# Tuning a minibinder against a NUDIX domain protein

The surface this binder covered, on a NUDIX domain-containing protein from Alphaproteobacteria, was a largely hydrophobic stretch of beta sheet, bordered by proline-rich loops, a helix bearing acidic residues and the target's N-terminal segment.

Target sequence: MKLNRLRPRPLRLTPQQTREVRTQFAALCWRMRKDRPEFLLITGRRSRRWGLPRGWPMPGHAPAEAAAVEAFEEAGVSGETGDVCLGIYTAPPARACGDVPRVVAVFPLRVTDEHEEWPERGQRRRRWVRRKKAAALLRAPELARLILDFDPARL

Starting minibinder, 92 residues: SPQDYKNVYNYLPVAVLVFIKERGVDVSGKSLRKLQETKEFKEFMKKVKEVKKQLKAAVDAGDEKRAKEVVANNSPEVQELIKKVVEVAFAQ

Predicted starting complex, target first:
């Protein structure tokens, strides 16, 4: 298969922006409660927007491992990571990236431990949220889609 | 270095999706699952998985020459994805 045979929809990027798109990894932190999945969302430290723990690539770590590190550092949770990417969403540009948007690859993390102390404790709100409400809190349509389509049986 | 080839095989599958996403393809939720059902994507990912397996085996054996040969002996498409892995992993 040749990748150029796929029929992409543009990301609405200039040719320069296409070359400069940056990648982050995020953890979809989930648990089962009363036979329903719940998702751990956090707020940005400066923004008040709900999202997933995420960060930049960590050489020496697989992408899912990097996402798990961010889940601990930002949300104080750890567990069993999956190395299967659930999907990719586009996030607005970060100040460090100028005006170029980011793409964020999302990996599942089944939470087994919620810690009392972690690096960013007190800097962010964290909240367990059921599927429909989690999707409604997330302002990125692609990320909301990932939540709505999440199927733990397919992990 | 052995670490570099470990980064390559660890990042190669996600680099495919990033490459496709950068070209405007919807890779979220059910759209990703629909893409994964296509013959073209399945055939390409079969090649990617084989490259990952060969690199992992070479790295586990400490055989840097074999790792270099795996990279060198692949299609232009796979070689371009390996370059994308470097961008993803090392563009800090």
């Amino acid at each position: 298969m040749k990748l150029n045979r796929l029929r992409p929809r543009p990301l609405r990027l200039t040719p320069q922006q296409t070359r400069e798109v940056r990648t982050q990894f995020a953890a979809l932190c989930w648990r089962m409660r009363k036979d329903r999945p719940e998702f751990l969302l956090i707020t940005g430290r400066r923004s008040r927007r709900w999202g997933l723990p995420r960060g930049w690539p960590m050489p020496g770590h697989a992408p899912a491992e990097a996402a798990a590190v961010e889940a601990f550092e930002e949300a104080g949770v750890s567990g069993e990571t999956g190395d299967v990417c659930l999907g990719i969403y586009t996030a607005p540009p970060a100040r460090a990236c100028g005006d170029v948007p980011r793409v964020v690859a999302v990996f599942p993390l089944r939470v087994t431990d919620e810690h009392e102390e972690w690096p960013e404790r007190g800097q962010r709100r964290r909240r367990w949220v059921r599927r429909k409400k989690a999707a409604a809190l997330l302002r990125a349509p692609e990320l909301a889609r990932l939540i709505l389509d999440f199927d733990p049986a397919r992990l | 270095s052995p670490q570099d080839y470990k980064n390559v095989y660890n990042y190669l599958p996600v680099a495919v999706l990033v490459f496709i996403k950068e070209r405007g393809v919807d890779v979220s939720g059910k759209s990703l699952r629909k893409l994964q059902e296509t013959k073209e994507f399945k055939e390409f990912m079969k090649k990617v998985k084989e490259v990952k397996k060969q690199l992992k085996a070479a790295v586990d054996a400490g055989d840097e020459k074999r790792a270099k040969e795996v990279v060198a002996n692949n299609s232009p498409e796979v070689q371009e994805l390996i370059k994308k892995v470097v961008e993803v992993a090392f563009a800090q």

The binder's helix 1 lay across the sheet, the following loop paired with a target strand, and helix 2 reached toward the target's C-terminal end. All structures and binding changes here were computed from predicted interfaces, not measured. Each mutant was made from the best design so far.

## The binder's helices and the patch around target Phe25

The first mutant, L35W in helix 2, was predicted to weaken affinity sharply. Binder Leu35 had no consistent contact with the target, and with tryptophan there the complex could not be modeled reliably. No lost contact explained this, though the bulky ring may have disturbed the binder's own packing.

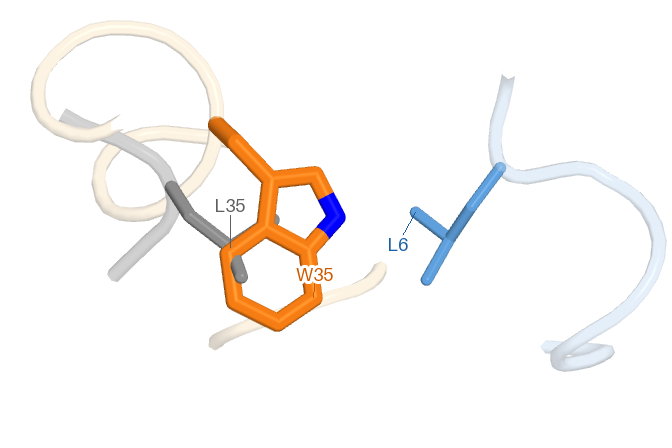
L35W laid onto the earlier pose near target Leu6, with the old side chain gray, the new one orange and the target blue. Dashes in these pictures mark polar contacts in a single prediction; a bond that most other predictions lack is treated as absent in the text.

The modeled complex suggested that R23T, at the end of helix 1, loosened binding greatly. Binder Arg23 had rested against target Pro8, while the threonine mutant found no dependable placement. A short, beta-branched side chain offers less reach and suits a helix poorly, and either could have mattered.

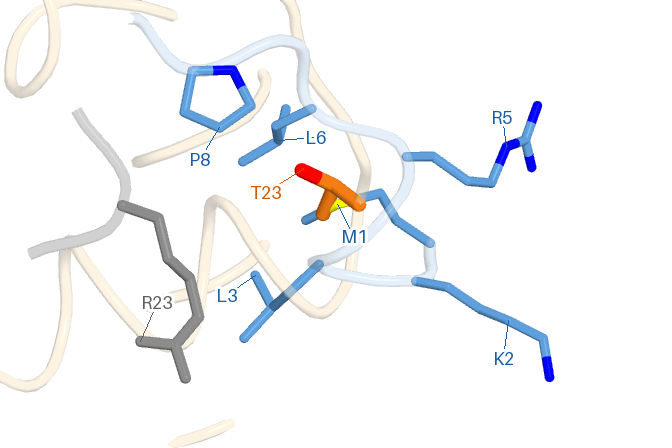
R23T laid onto the earlier pose, with target residues including Leu3, Leu6 and Pro8.

By the model's reckoning, L81M in helix 4 made a far weaker binder than the starting design. Binder Leu81 had no lasting target contact, yet methionine left the docking uncertain. The interface offered no explanation; perhaps the leucine helped hold the helices together.

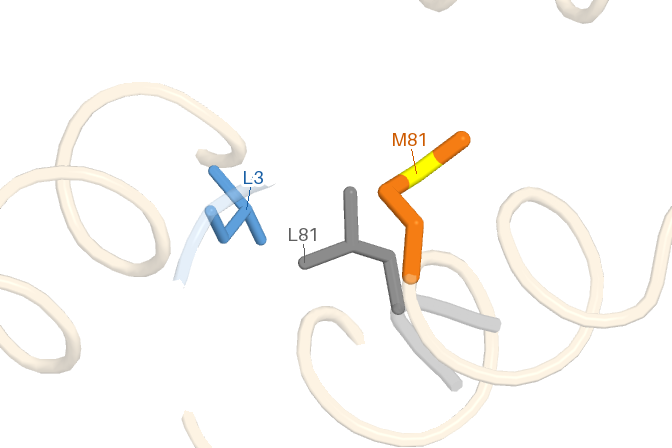
L81M laid onto the earlier pose, with target Leu3.

For V14Y in helix 1, the prediction was a large loss of affinity. Binder Val14 had nestled against target Phe25, Pro63 and Phe107, and the tyrosine mutant could not be placed with confidence. That hydrophobic patch probably had room for valine but not for a large ring with a polar tip.

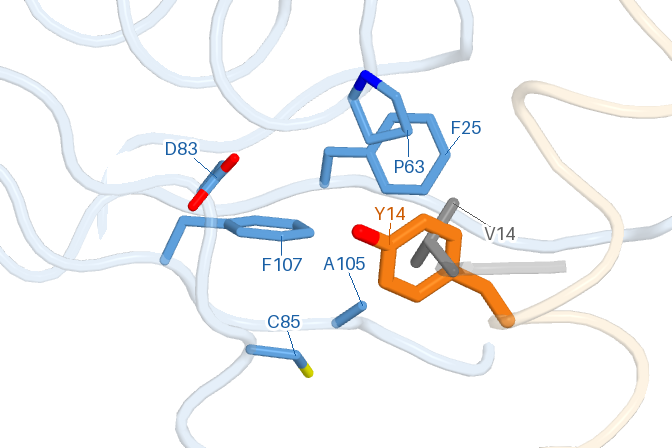
V14Y with target residues including Phe25, Pro63, Ala105 and Phe107.

Modeling suggested that E77Y in helix 4 tightened binding, and this mutant became the best design so far. Binder Glu77 had only grazed target Met1, Lys2 and Leu3, and Tyr77 made no consistent contact, but the binder shifted. Its Val18 moved from target Ile88 to Val103, its Gly29 formed a backbone hydrogen bond with target Leu86, and its Leu32 met target Cys85.

Meanwhile, binder Ile20 left target Leu3, and binder Lys30 lost its backbone hydrogen bond to target Asp149. The benefit presumably came from the new seating, although the contacts did not show how tyrosine brought it about.

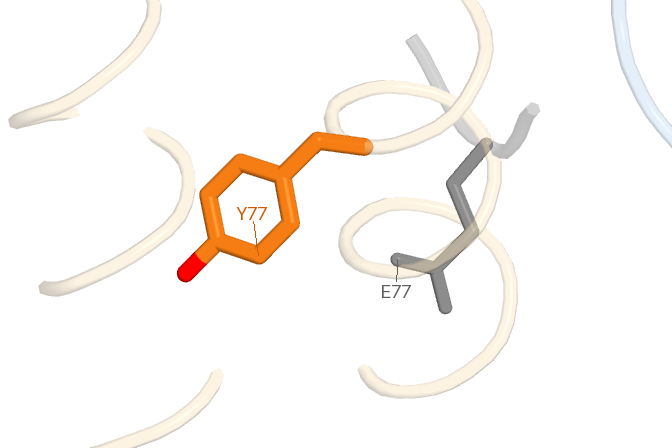
E77Y with the old binder laid onto the new pose and no target residue close enough to draw.

## The strand around target Ile88

With E77Y carried forward, the model rated the loop mutant S28N a much weaker binder. Binder Ser28 had lightly brushed target Leu86, Gly87 and Ile88; with asparagine, no reliable complex emerged. Its neighbors Val27 and Gly29 both hydrogen-bonded to the target's backbone, so a larger side chain between them may have upset that pairing.

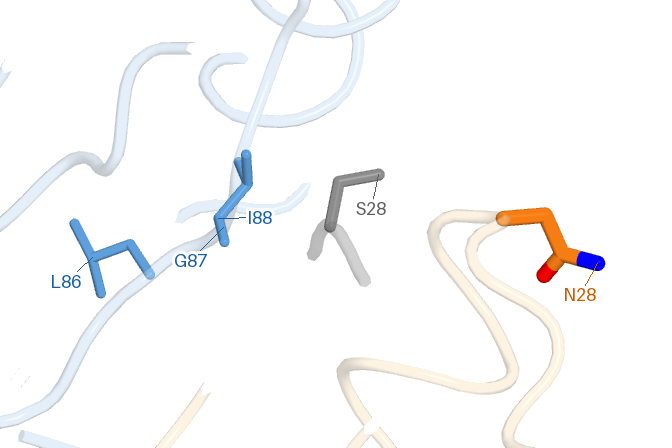
S28N laid onto the earlier pose, with target Leu86, Gly87 and Ile88.

L17G in helix 1 cut predicted affinity severely. Binder Leu17 had leaned on target Cys85, and the glycine mutant had no well-defined binding position. Glycine removes the hydrophobic side chain and also destabilizes helices, two likely costs that this mutant could not separate.

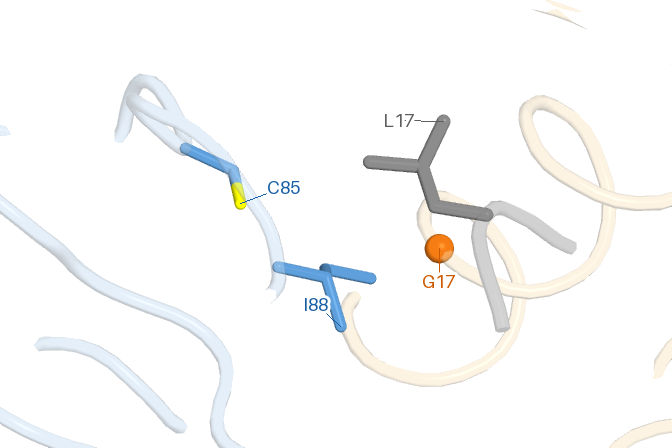
L17G laid onto the earlier pose, with target Cys85 and Ile88.

## Helices 1 and 2 along the target's loops

The modeled complex suggested that Y11M in helix 1 left binding about the same, so it was not kept. Binder Tyr11 had lain against target Thr18, Phe25, Pro57 and Pro63 and hydrogen-bonded to the backbone of target Met58. Methionine kept the packing without the bond, and binder Arg23 regained target Pro8. The hydroxyl and the aromatic ring both looked dispensable.

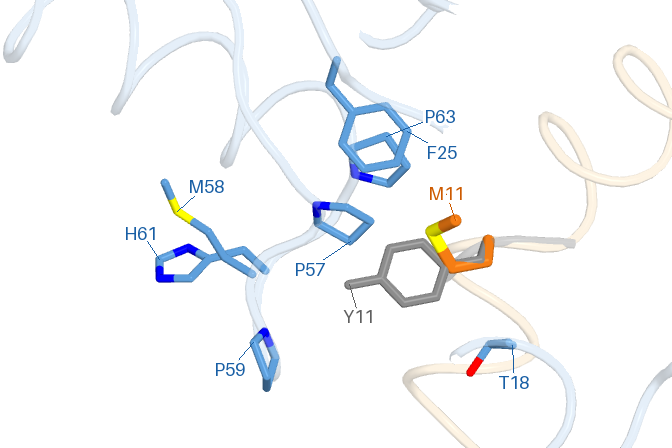
Y11M with target residues including Thr18, Phe25, Pro57, Met58 and Pro63.

By the model's estimate, E22K in helix 1 gave a weaker binder than the best design so far. Neither glutamate nor lysine engaged the target consistently. The pose shifted, adding hydrogen bonds from binder Tyr11 to the backbone of target His61 and from the backbone of binder Lys30 to target Asp149. Those gains did not explain the decline, though a positive charge may suit the target's arginine-rich N-terminal region poorly.

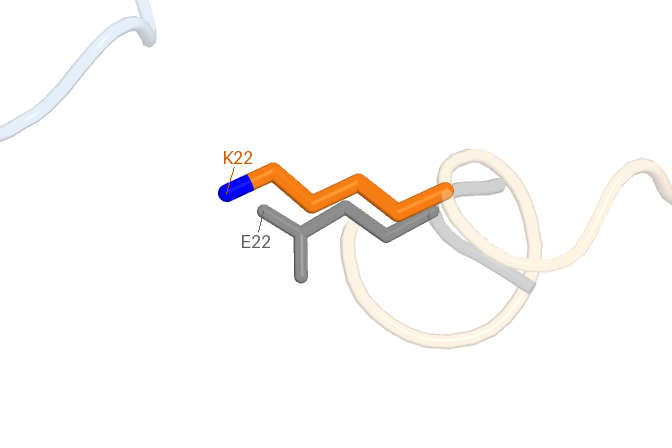
E22K with the old binder laid onto the new pose and no target residue near enough to draw.

Q36V in helix 2 brought a steep drop in predicted affinity. Binder Gln36 had hydrogen-bonded to the backbone of target Cys85, and the valine mutant could not be docked convincingly. Valine has neither the reach nor the amide for that bond, which plausibly contributed.

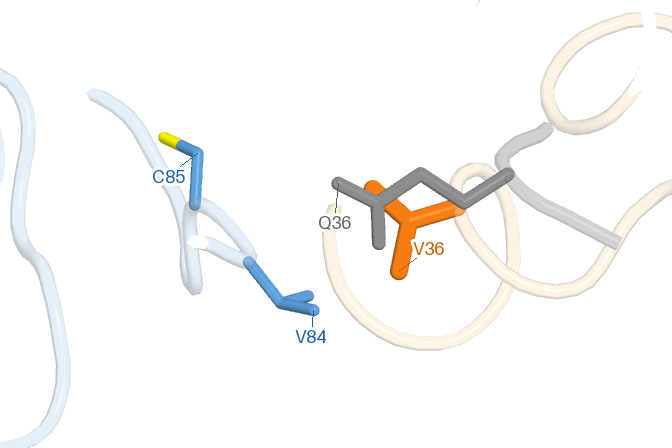
Q36V laid onto the earlier pose, with target Val84 and Cys85.

Modeling indicated that Y11W loosened binding greatly. Where binder Tyr11 had fitted among target Thr18, Phe25, Pro57 and Pro63, tryptophan left the whole placement in doubt. Since methionine had done without the hydrogen bond to target Met58, the bulk of the indole was the likelier problem.

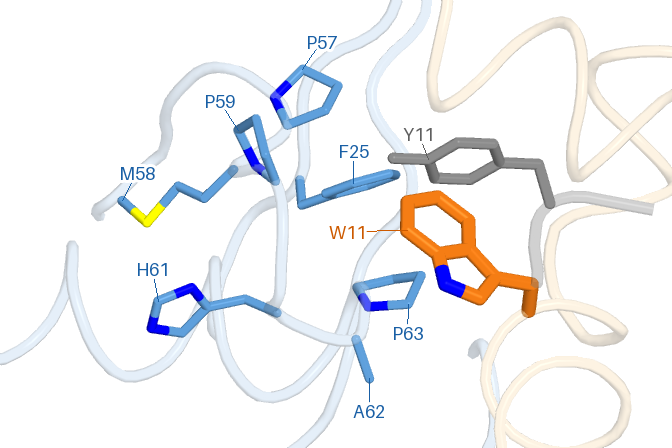
Y11W with target residues including Phe25, Pro57, Met58 and Pro63.

The model judged N7D in helix 1 a stronger binder, and the change joined E77Y in the best design so far. Binder Asp7 kept the hydrogen bond that asparagine had made to the backbone of target Gly60 and added contact with target Pro59. Elsewhere, binder Lys30 and Arg33 regained hydrogen bonds to target Asp149, and binder Gln79 met target Pro10. A carboxylate is a good acceptor for a backbone NH, so aspartate may have held this loop more firmly, though the distant gains could also have helped.

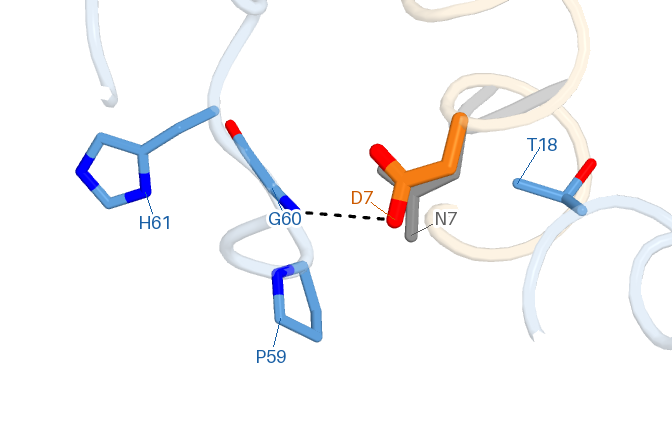
N7D with target Thr18, Pro59, Gly60 and His61.

On that double mutant, Y11Q left predicted affinity roughly as it was and was not adopted. Binder Gln11 still touched target Thr18, Phe25 and Pro57, but gave up tyrosine's contact with target Pro63 and its bond to target Met58. Together with methionine and tryptophan, this suggested that fit mattered more here than polarity.

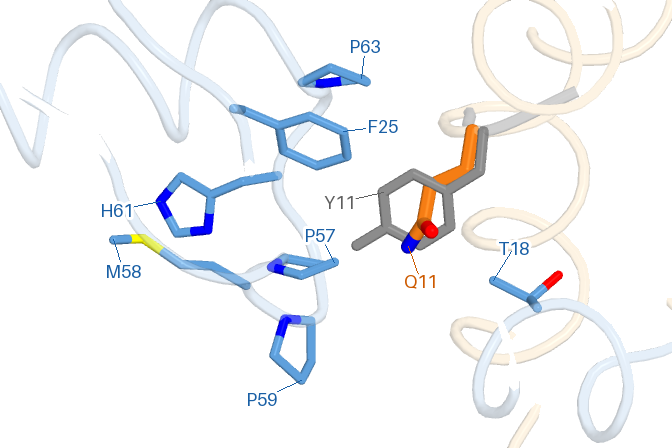
Y11Q with target residues including Thr18, Phe25, Pro57, Met58 and Pro63.

## The target's N-terminal segment

In the modeled complex, F19I in helix 1 made little difference to binding, and phenylalanine stayed. Binder Phe19 had no regular partner on the target, whereas isoleucine reached target Leu11. Binder Arg23 also picked up target Pro8, while binder Gln79 lost target Pro10. These exchanges may have cancelled out, or each may have been worth little.

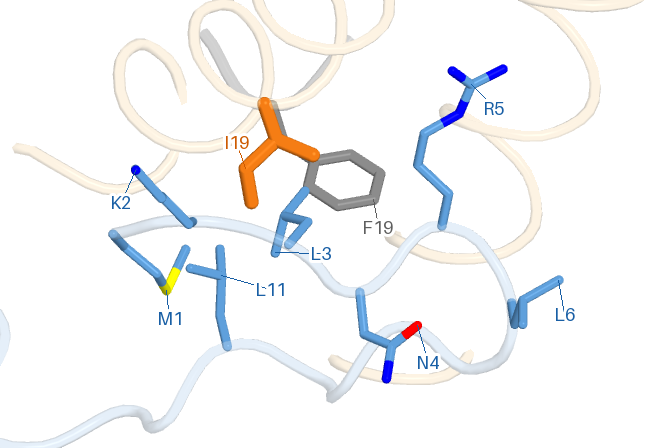
F19I with target Met1 through Leu6, and Leu11.

By the model's reckoning, R23D gave a weaker binder than the best design so far. In this background binder Arg23 had no persistent target contact, and aspartate only skimmed target Arg9. Binder Val14 lost target Ala105, and binder Gln79 lost target Pro10. Like threonine, aspartate is short and a poor helix former, so it may have unsettled the end of helix 1.

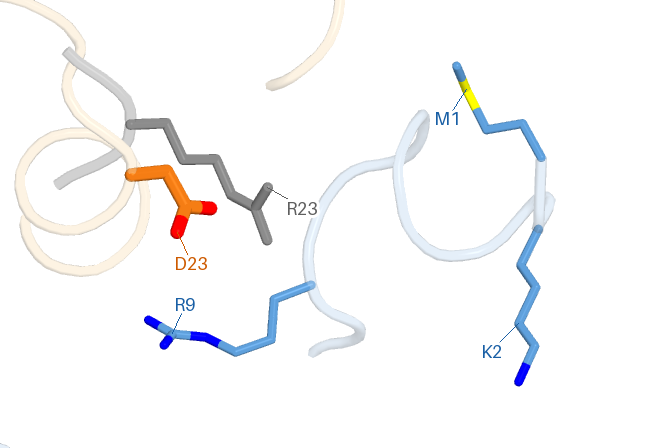
R23D with target Met1, Lys2 and Arg9.

R23F was predicted to leave affinity essentially unchanged and was not carried forward. Binder Phe23 settled against target Pro8, a contact that arginine lacked in this design, while binder Gln79 again lost target Pro10. The position seemed not to need a positive charge, and its two larger residues fared better than its two short ones.

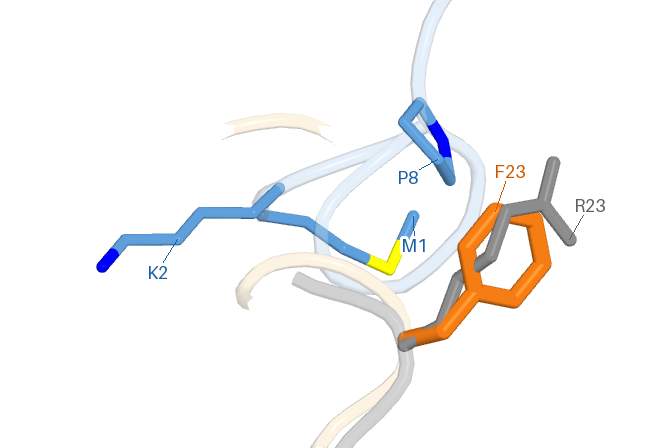
R23F with target Met1, Lys2 and Pro8.

## The rim at target Asp149 and Pro15

The modeled complex suggested that K30R in helix 2 loosened binding greatly. Arginine kept the backbone hydrogen bond to target Asp149 but lost lysine's packing against it, and the binder moved. Its Val18, Ile20 and Glu22 gained target Ile88, Leu6 and Val21, respectively, while its Gln3 left target Gly60 and its Asp4 and Tyr5 left target Pro15. Keeping the charge was not enough, perhaps because the shift cost the start of helix 1 its hold.

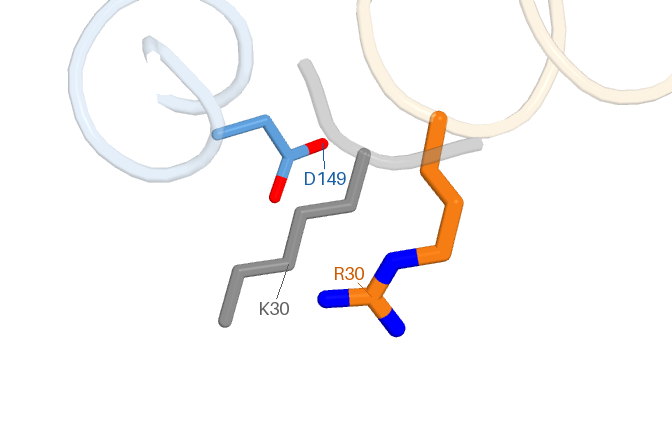
K30R with target Asp149.

The model ranked Y5R in helix 1 as a far weaker binder than the best design so far. Binder Tyr5 had sat against target Pro15, and the arginine mutant yielded no trustworthy arrangement. Aromatic rings pack well against proline, and a flexible, charged side chain was probably a poor substitute.

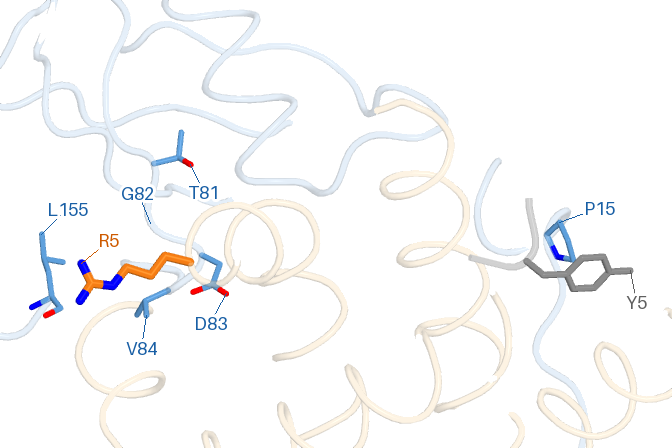
Y5R laid onto the earlier pose, with target residues including Pro15, Asp83 and Val84.

## What this surface wants from a binder

The best design overall carried N7D and E77Y. Its predicted binding was far better than that of the starting design, and its interface was modeled with confidence.

Final sequence: SPQDYKDVYNYLPVAVLVFIKERGVDVSGKSLRKLQETKEFKEFMKKVKEVKKQLKAAVDAGDEKRAKEVVANNSPYVQELIKKVVEVAFAQ

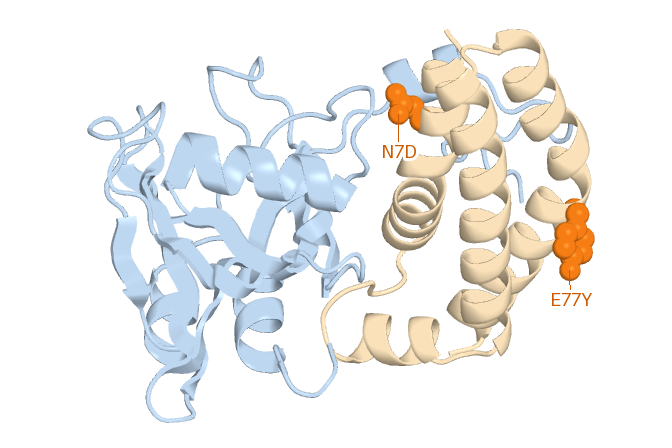
The whole final complex, with the target pale blue, the binder pale orange and the side chains changed by N7D and E77Y as orange spheres.

The predictions favored a helix 1 with snug aliphatic side chains over the sheet: binder Val14 against target Phe25, Pro63, Ala105 and Phe107, and binder Leu17 against target Cys85 and Ile88. At the start of that helix they preferred tyrosine at position 5, beside target Pro15, and aspartate at position 7, bonded to the backbone of target Gly60. Binder position 11 accepted tyrosine, methionine or glutamine, position 19 phenylalanine or isoleucine, and position 23 arginine or phenylalanine.

Beyond helix 1, the favored arrangement paired the backbones of binder Val27 and Gly29 with target Ile88 and Leu86, keeping a small serine at binder position 28. It also kept binder Lys30 against target Asp149 and the amide of binder Gln36 on the backbone of target Cys85.

The predictions argued against oversized rings at binder positions 11 and 14, glycine at 17, threonine or aspartate at 23, asparagine at 28, valine at 36, and arginine at 5 or 30. They were also sensitive to binder residues with no lasting target contact, favoring tyrosine at 77 and the original Glu22, Leu35 and Leu81, possibly because these influenced how the binder folded or sat on the surface.